# Minibinder mutations at a loop and helix site on QueH

A phenylalanine on a surface loop is the landmark of this site on the epoxyqueuosine reductase QueH from Actinomycetota. Nearby runs a helix whose alanines and valine lie among charged side chains. The binder was a helical miniprotein of 86 residues. Every structure here was modelled, and each gain or loss in binding is a computed estimate, not a measurement.

Target sequence: MQFHGDDKNGSGLVPSSRTPLLLHACCGPCSIEPVELLRREGFEPTICWTNPNIQPVAEHDRRLATLRAWAADVAHVDVIVAGDNRSAWETGVAPHGFDRAARCRACYALRLAEACRTARELGFTHISTTLAVSPYQLFETCGDVLAKTAAAYGLTPVWRDFRPYYPEATRTSRDLGMYRQNYCGCRFSAAEAAVERHEARDRRKAEREAAHAAASVAAAR

Starting binder: DDDDDEEIFMFFEKYMGGLNPDEQKMAKRILRILHKIKNDDDDDEEEDRKEFAEIFSRMADEGESRSFQEFAEKFVSDFGFKFLKQ

The binder met the site mainly through its second and third helices. Each candidate was made from, and compared with, the best design so far, called the reference. All mutations are in the binder. Residues numbered 90 or higher belong to the target, and lower numbers to the binder unless stated otherwise.

## 1. E64S

Predicted affinity fell sharply with E64S. Glu64, in the loop after the third helix, had only grazed the target's Glu90 and Arg187, yet the serine candidate could not be placed reliably on the target. Such marginal contacts do not explain so large a loss.

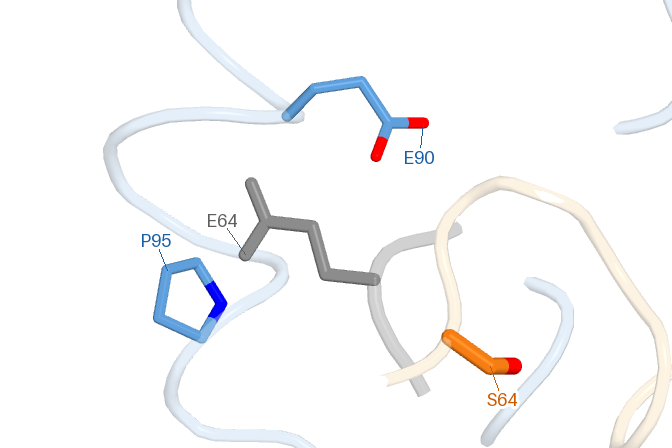
E64S overlaid on the earlier design's pose near Glu90 and Pro95, with the old side chain gray, the new one orange and target residues blue. Each close-up shows one of several predicted models, with close polar atoms joined by dashes; the text follows the consensus of the predictions, so the two can differ.

## 2. R32Y

R32Y brought a large predicted loss. Arg32, on the second helix, had formed a salt bridge with the target's Glu199, and with tyrosine no dependable binding mode emerged. A neutral ring cannot replace that charge pairing, which may have mattered in the starting design.

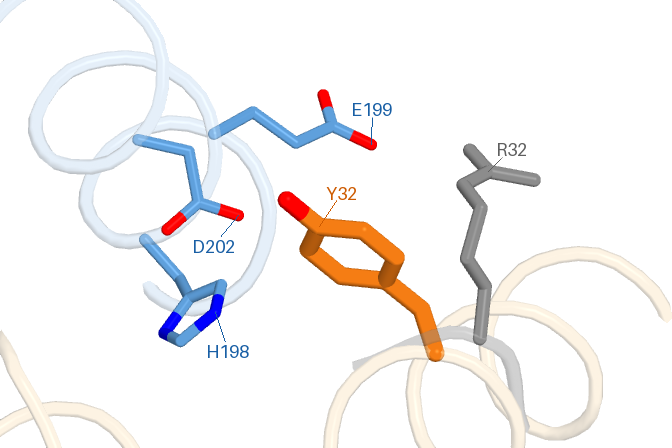
R32Y overlaid on the earlier design's pose, with the target's His198, Glu199 and Asp202.

## 3. R58E

With R58E, predicted affinity was much lower. Arg58, on the third helix, had rested against the target's Pro56 and Arg187. Glutamate might seem a natural partner for Arg187, but the model settled on no convincing complex. The reach of the arginine side chain may have counted for more than charge matching.

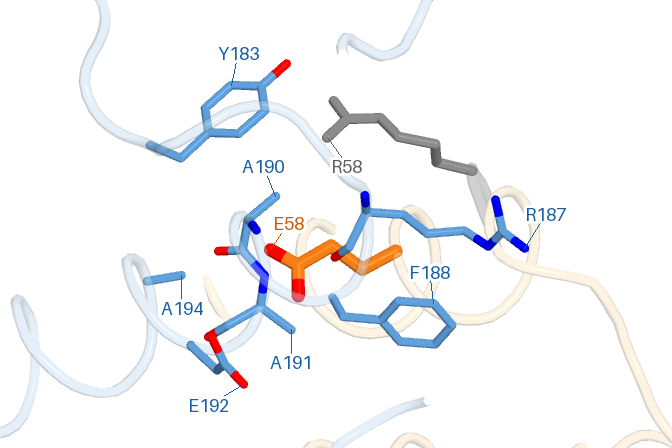
R58E overlaid on the earlier design's pose, among target residues including Tyr183, Arg187, Phe188 and Ala191.

## 4. I30L

Predicted binding was greatly reduced by I30L. Ile30, on the second helix, had just brushed the target's Val195, and the leucine candidate's position on the target was uncertain. The contacts offer little explanation, although moving a branch point could have disturbed packing within the binder. The starting design remained the reference.

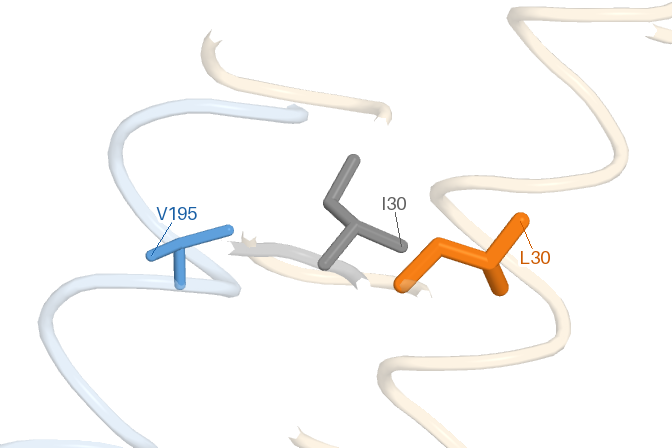
I30L overlaid on the earlier design's pose beside the target's Val195.

## 5. D22S, K36S and D40S

Together, D22S, K36S and D40S raised predicted affinity. Asp22, on the second helix, had lain against the target's Phe98 and Asp99, bringing like charges close. Serine kept both contacts without that repulsion. Further along the helix, Lys36 had leaned on Asp202, whereas Ser36 only skimmed His198. In the following loop, Asp40 had grazed Lys205, and Ser40 made no lasting contact.

Relief of the repulsion was a plausible cause, but this candidate alone could not apportion the gain. All three serines entered the new reference.

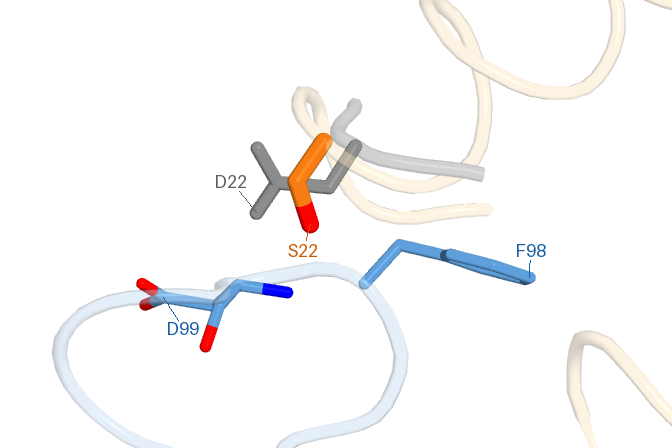
D22S beside the target's Phe98 and Asp99.

## 6. D48E and F68L

The pair D48E and F68L gave a predicted gain. Asp48, on the third helix, had made a hydrogen bond to the target's His198 and a salt bridge with Arg201. Glutamate preserved both and also packed against His198, as its extra methylene might allow. On the fourth helix, Leu68 made only slight contact with Phe98, where Phe68 had packed against it. The binder's Met59 also lost its contact with Arg187.

The added packing at position 48 was an appealing explanation, but neither mutation was tested alone. Both were carried forward.

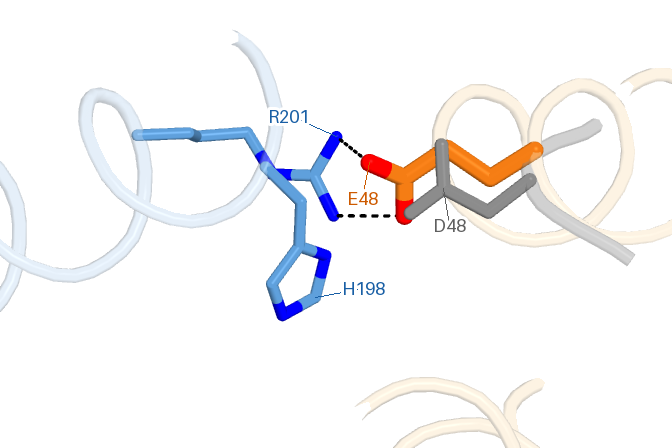
D48E with the target's His198 and Arg201.

## 7. R58E

Predicted affinity decreased when R58E was applied to the updated reference. Arg58 had packed against the target's Arg187 despite their like charges, while Glu58 scarcely reached it and formed no salt bridge. As in candidate 3, the lost packing seemed to outweigh any electrostatic benefit, so arginine stayed.

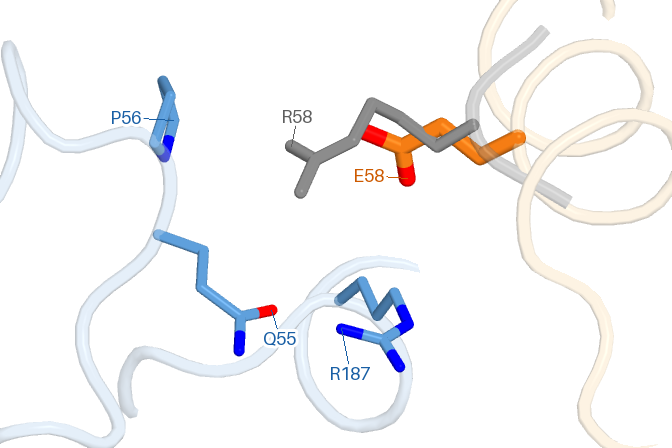
R58E near the target's Gln55, Pro56 and Arg187.

## 8. D44E, F52N and E64L

Combining D44E, F52N and E64L lowered predicted affinity steeply. On the third helix, Glu44 gained packing and a salt bridge with the target's Arg201, which Asp44 had hardly reached. Phe52 had covered Ala194 and Val195, but Asn52 merely brushed Ala194 and His198. Leu64 kept the loop's contact with Phe188 and added Phe98. Elsewhere, Glu51 lost its packing on Ala194, Met59 left Phe98, and Glu62 lost a salt bridge with Arg187.

Putting a small polar amide over a hydrophobic patch was a likely source of harm, though F52N was never isolated. The combination was dropped.

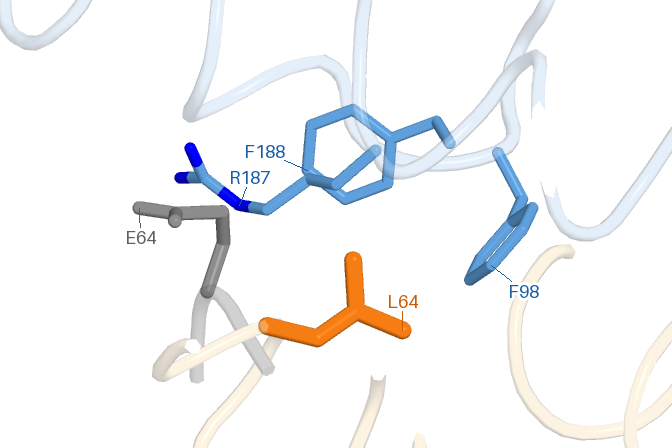
E64L with the target's Phe98, Arg187 and Phe188, the old binder overlaid on the new pose.

## 9. E64L

On its own, E64L reduced predicted binding. Glu64 had rested on the target's Phe188, but leucine lost that contact and only grazed Arg187. Leu68 gained packing against Phe98, without rescuing the result. A greasier side chain was apparently no advantage in this loop. The decrease was smaller than in candidate 8, suggesting that the other mutations there had added to the loss.

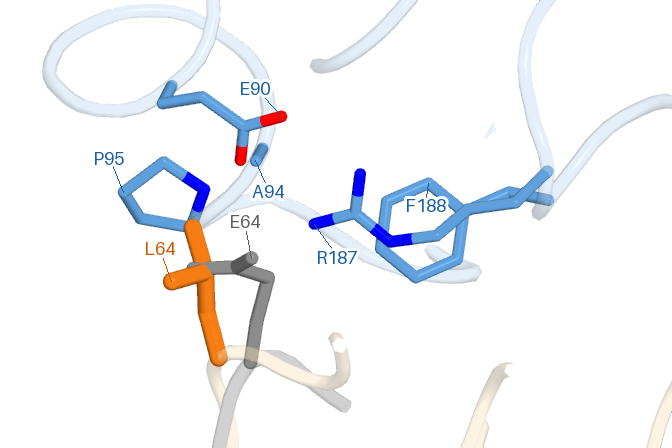
E64L among the target's Glu90, Ala94, Pro95, Arg187 and Phe188.

## 10. S22D

The reversion S22D produced a predicted loss. Ser22 had packed against the target's Phe98. Aspartate touched both Phe98 and Asp99, but again placed two carboxylates close together. This single mutation supported the inference that removing the charge had contributed to the gain in candidate 5, and serine was retained.

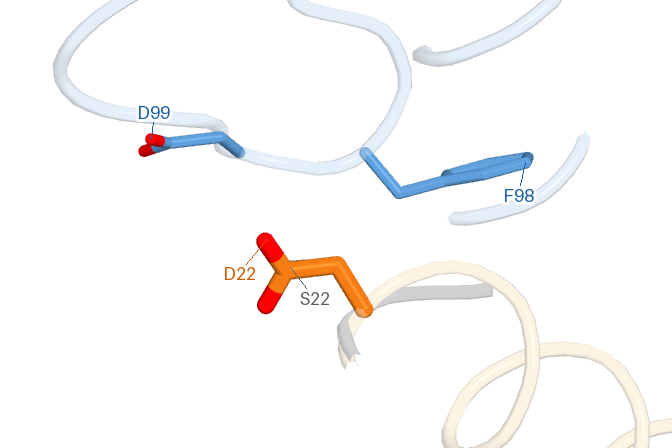
S22D next to the target's Phe98 and Asp99.

## 11. M26N and E45Q

Predicted affinity was far lower with M26N and E45Q. Met26, on the second helix, had spanned the target's Phe98, Glu192 and Val195, and Glu45, on the third, had formed a salt bridge with Arg201. The candidate yielded no trustworthy complex. Asparagine is shorter and more polar than methionine, and glutamine lacks the charge for a salt bridge, so either mutation could have been responsible.

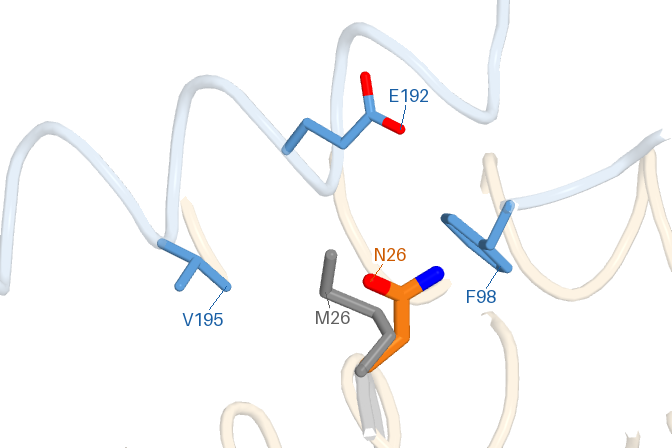
M26N overlaid on the earlier design's pose, with the target's Phe98, Glu192 and Val195.

## 12. R29Y, I33L and M59Y

A large predicted loss followed R29Y, I33L and M59Y. On the second helix, Arg29 had lain across the target's Val195 while pairing with Glu199, and Ile33 had contacted Val195 and His198. Met59, on the third helix, had rested on Phe98. The candidate could not be positioned with confidence. The missing charge, the shifted branch and the bulk of two rigid rings were all possible causes, and this test could not separate them.

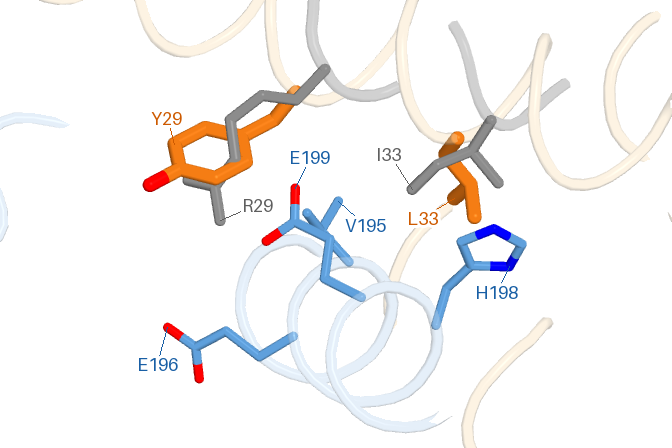
R29Y and I33L overlaid on the earlier design's pose, with the target's Val195, Glu196, His198 and Glu199.

## 13. E62L

E62L caused a steep decrease in predicted affinity. Glu62, late in the third helix, had engaged the target's Arg187 through packing, a salt bridge and a backbone hydrogen bond. Leucine kept only the packing. Nonpolar contact alone seemed a poor substitute for polar interactions with this arginine, and the reference was unchanged.

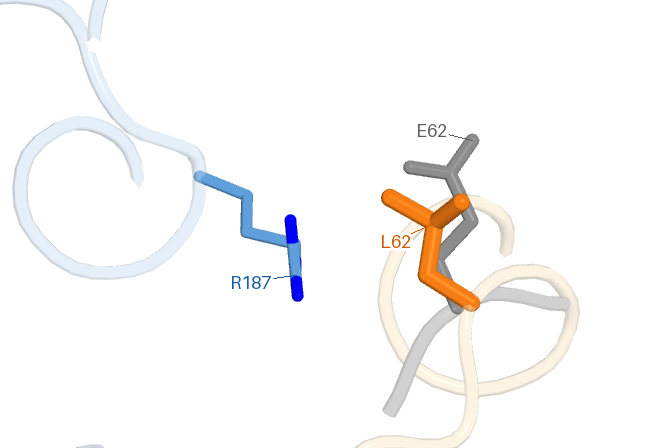
E62L against the target's Arg187.

## 14. E64S

Predicted affinity rose when E64S was made in the current reference. Ser64 kept the contact that glutamate had with the target's Phe188 and added Pro95. Met59 now reached Arg187 and Phe188, and Leu68 packed against Phe98, although Glu62 lost its salt bridge with Arg187.

The smaller residue may have let the loop and its neighbours settle closer. Since the same mutation had caused a large predicted loss in candidate 1, any such benefit apparently depended on the mutations adopted in between. This candidate became the reference.

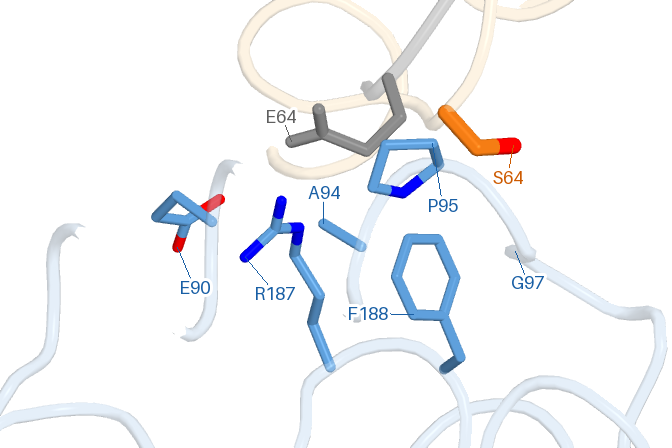
E64S among target residues including Pro95, Gly97, Arg187 and Phe188.

## 15. M59L

Predicted affinity was lower with M59L. Met59 had touched the target's Phe98, Arg187 and Phe188, while leucine reached the two aromatic residues but not the arginine. Ser22 gained a hydrogen bond to the backbone of Asp99 and Glu62 recovered its salt bridge, but these did not compensate. Methionine's flexible, unbranched chain may have fitted this spot better, and it was kept.

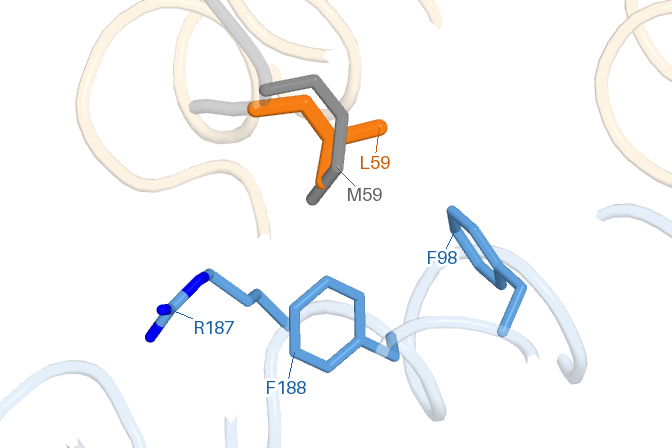
M59L with the target's Phe98, Arg187 and Phe188.

## 16. M26F, I37M and M59L

With M26F, I37M and M59L, predicted binding was reduced. Phe26 kept methionine's contacts with the target's Phe98 and Val195 but exchanged Glu192 for Ala191. Met37, on the second helix, grazed His198 as isoleucine had. Leu59 this time retained Arg187 along with Phe98 and Phe188, so losing that arginine contact could not be a general explanation for leucine's results.

Elsewhere, Ser36 gained a hydrogen bond to His198, and Ile30 lost its packing on Val195. Glu62 paired with Arg187 but also approached the like-charged Glu90. Because M59L had been unfavorable alone, the loss could not be pinned on M26F or I37M.

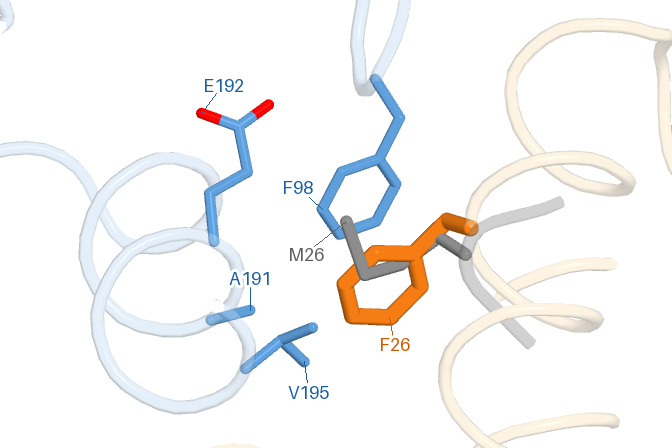
M26F with the target's Phe98, Ala191, Glu192 and Val195.

## The resulting design

Candidate 14 was the best overall, carrying D22S, K36S, D40S, D48E, E64S and F68L. Its predicted affinity was much higher than that of the starting binder, and its interface was modelled with confidence.

Final binder: DDDDDEEIFMFFEKYMGGLNPSEQKMAKRILRILHSIKNSDDDDEEEERKEFAEIFSRMADEGSSRSLQEFAEKFVSDFGFKFLKQ

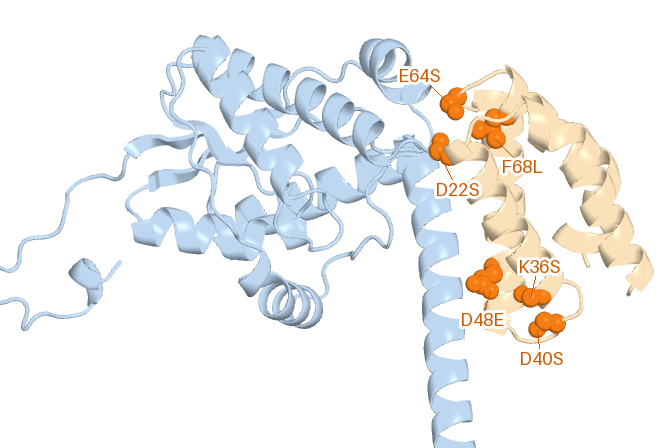
The final complex, with the target pale blue, the binder pale orange and side chains that differ from the start as orange spheres.

## What the target wants from a binder

The predictions favored a hydrophobic center. The binder's Met26, Met59 and Leu68 gathered around the target's Phe98, while Ile30, Ile33, Phe52 and Ile55 covered the helical surface of Ala191, Ala194 and Val195. Even leucine was disfavored at positions 30 and 59. Asparagine at 26 or 52 accompanied large predicted losses, though only in combinations.

Around that center, the favored design matched charges: Arg29 with the target's Glu199, Glu48 with Arg201 and His198, and Glu51 with Arg197. At the target's Arg187, the predictions preferred the long Arg58 and the polar Glu62, which kept its backbone hydrogen bond even without a salt bridge. They argued against glutamate at 58, leucine at 62 and, in the starting design, tyrosine at 32.

Beside the target's loop, the predictions favored small neutral residues: serine rather than aspartate at 22, near Asp99, and serine rather than leucine or glutamate at 64, near Pro95 and Phe188. Serine's advantage at 64 appeared only after other mutations were in place, so it should be rechecked in any new background.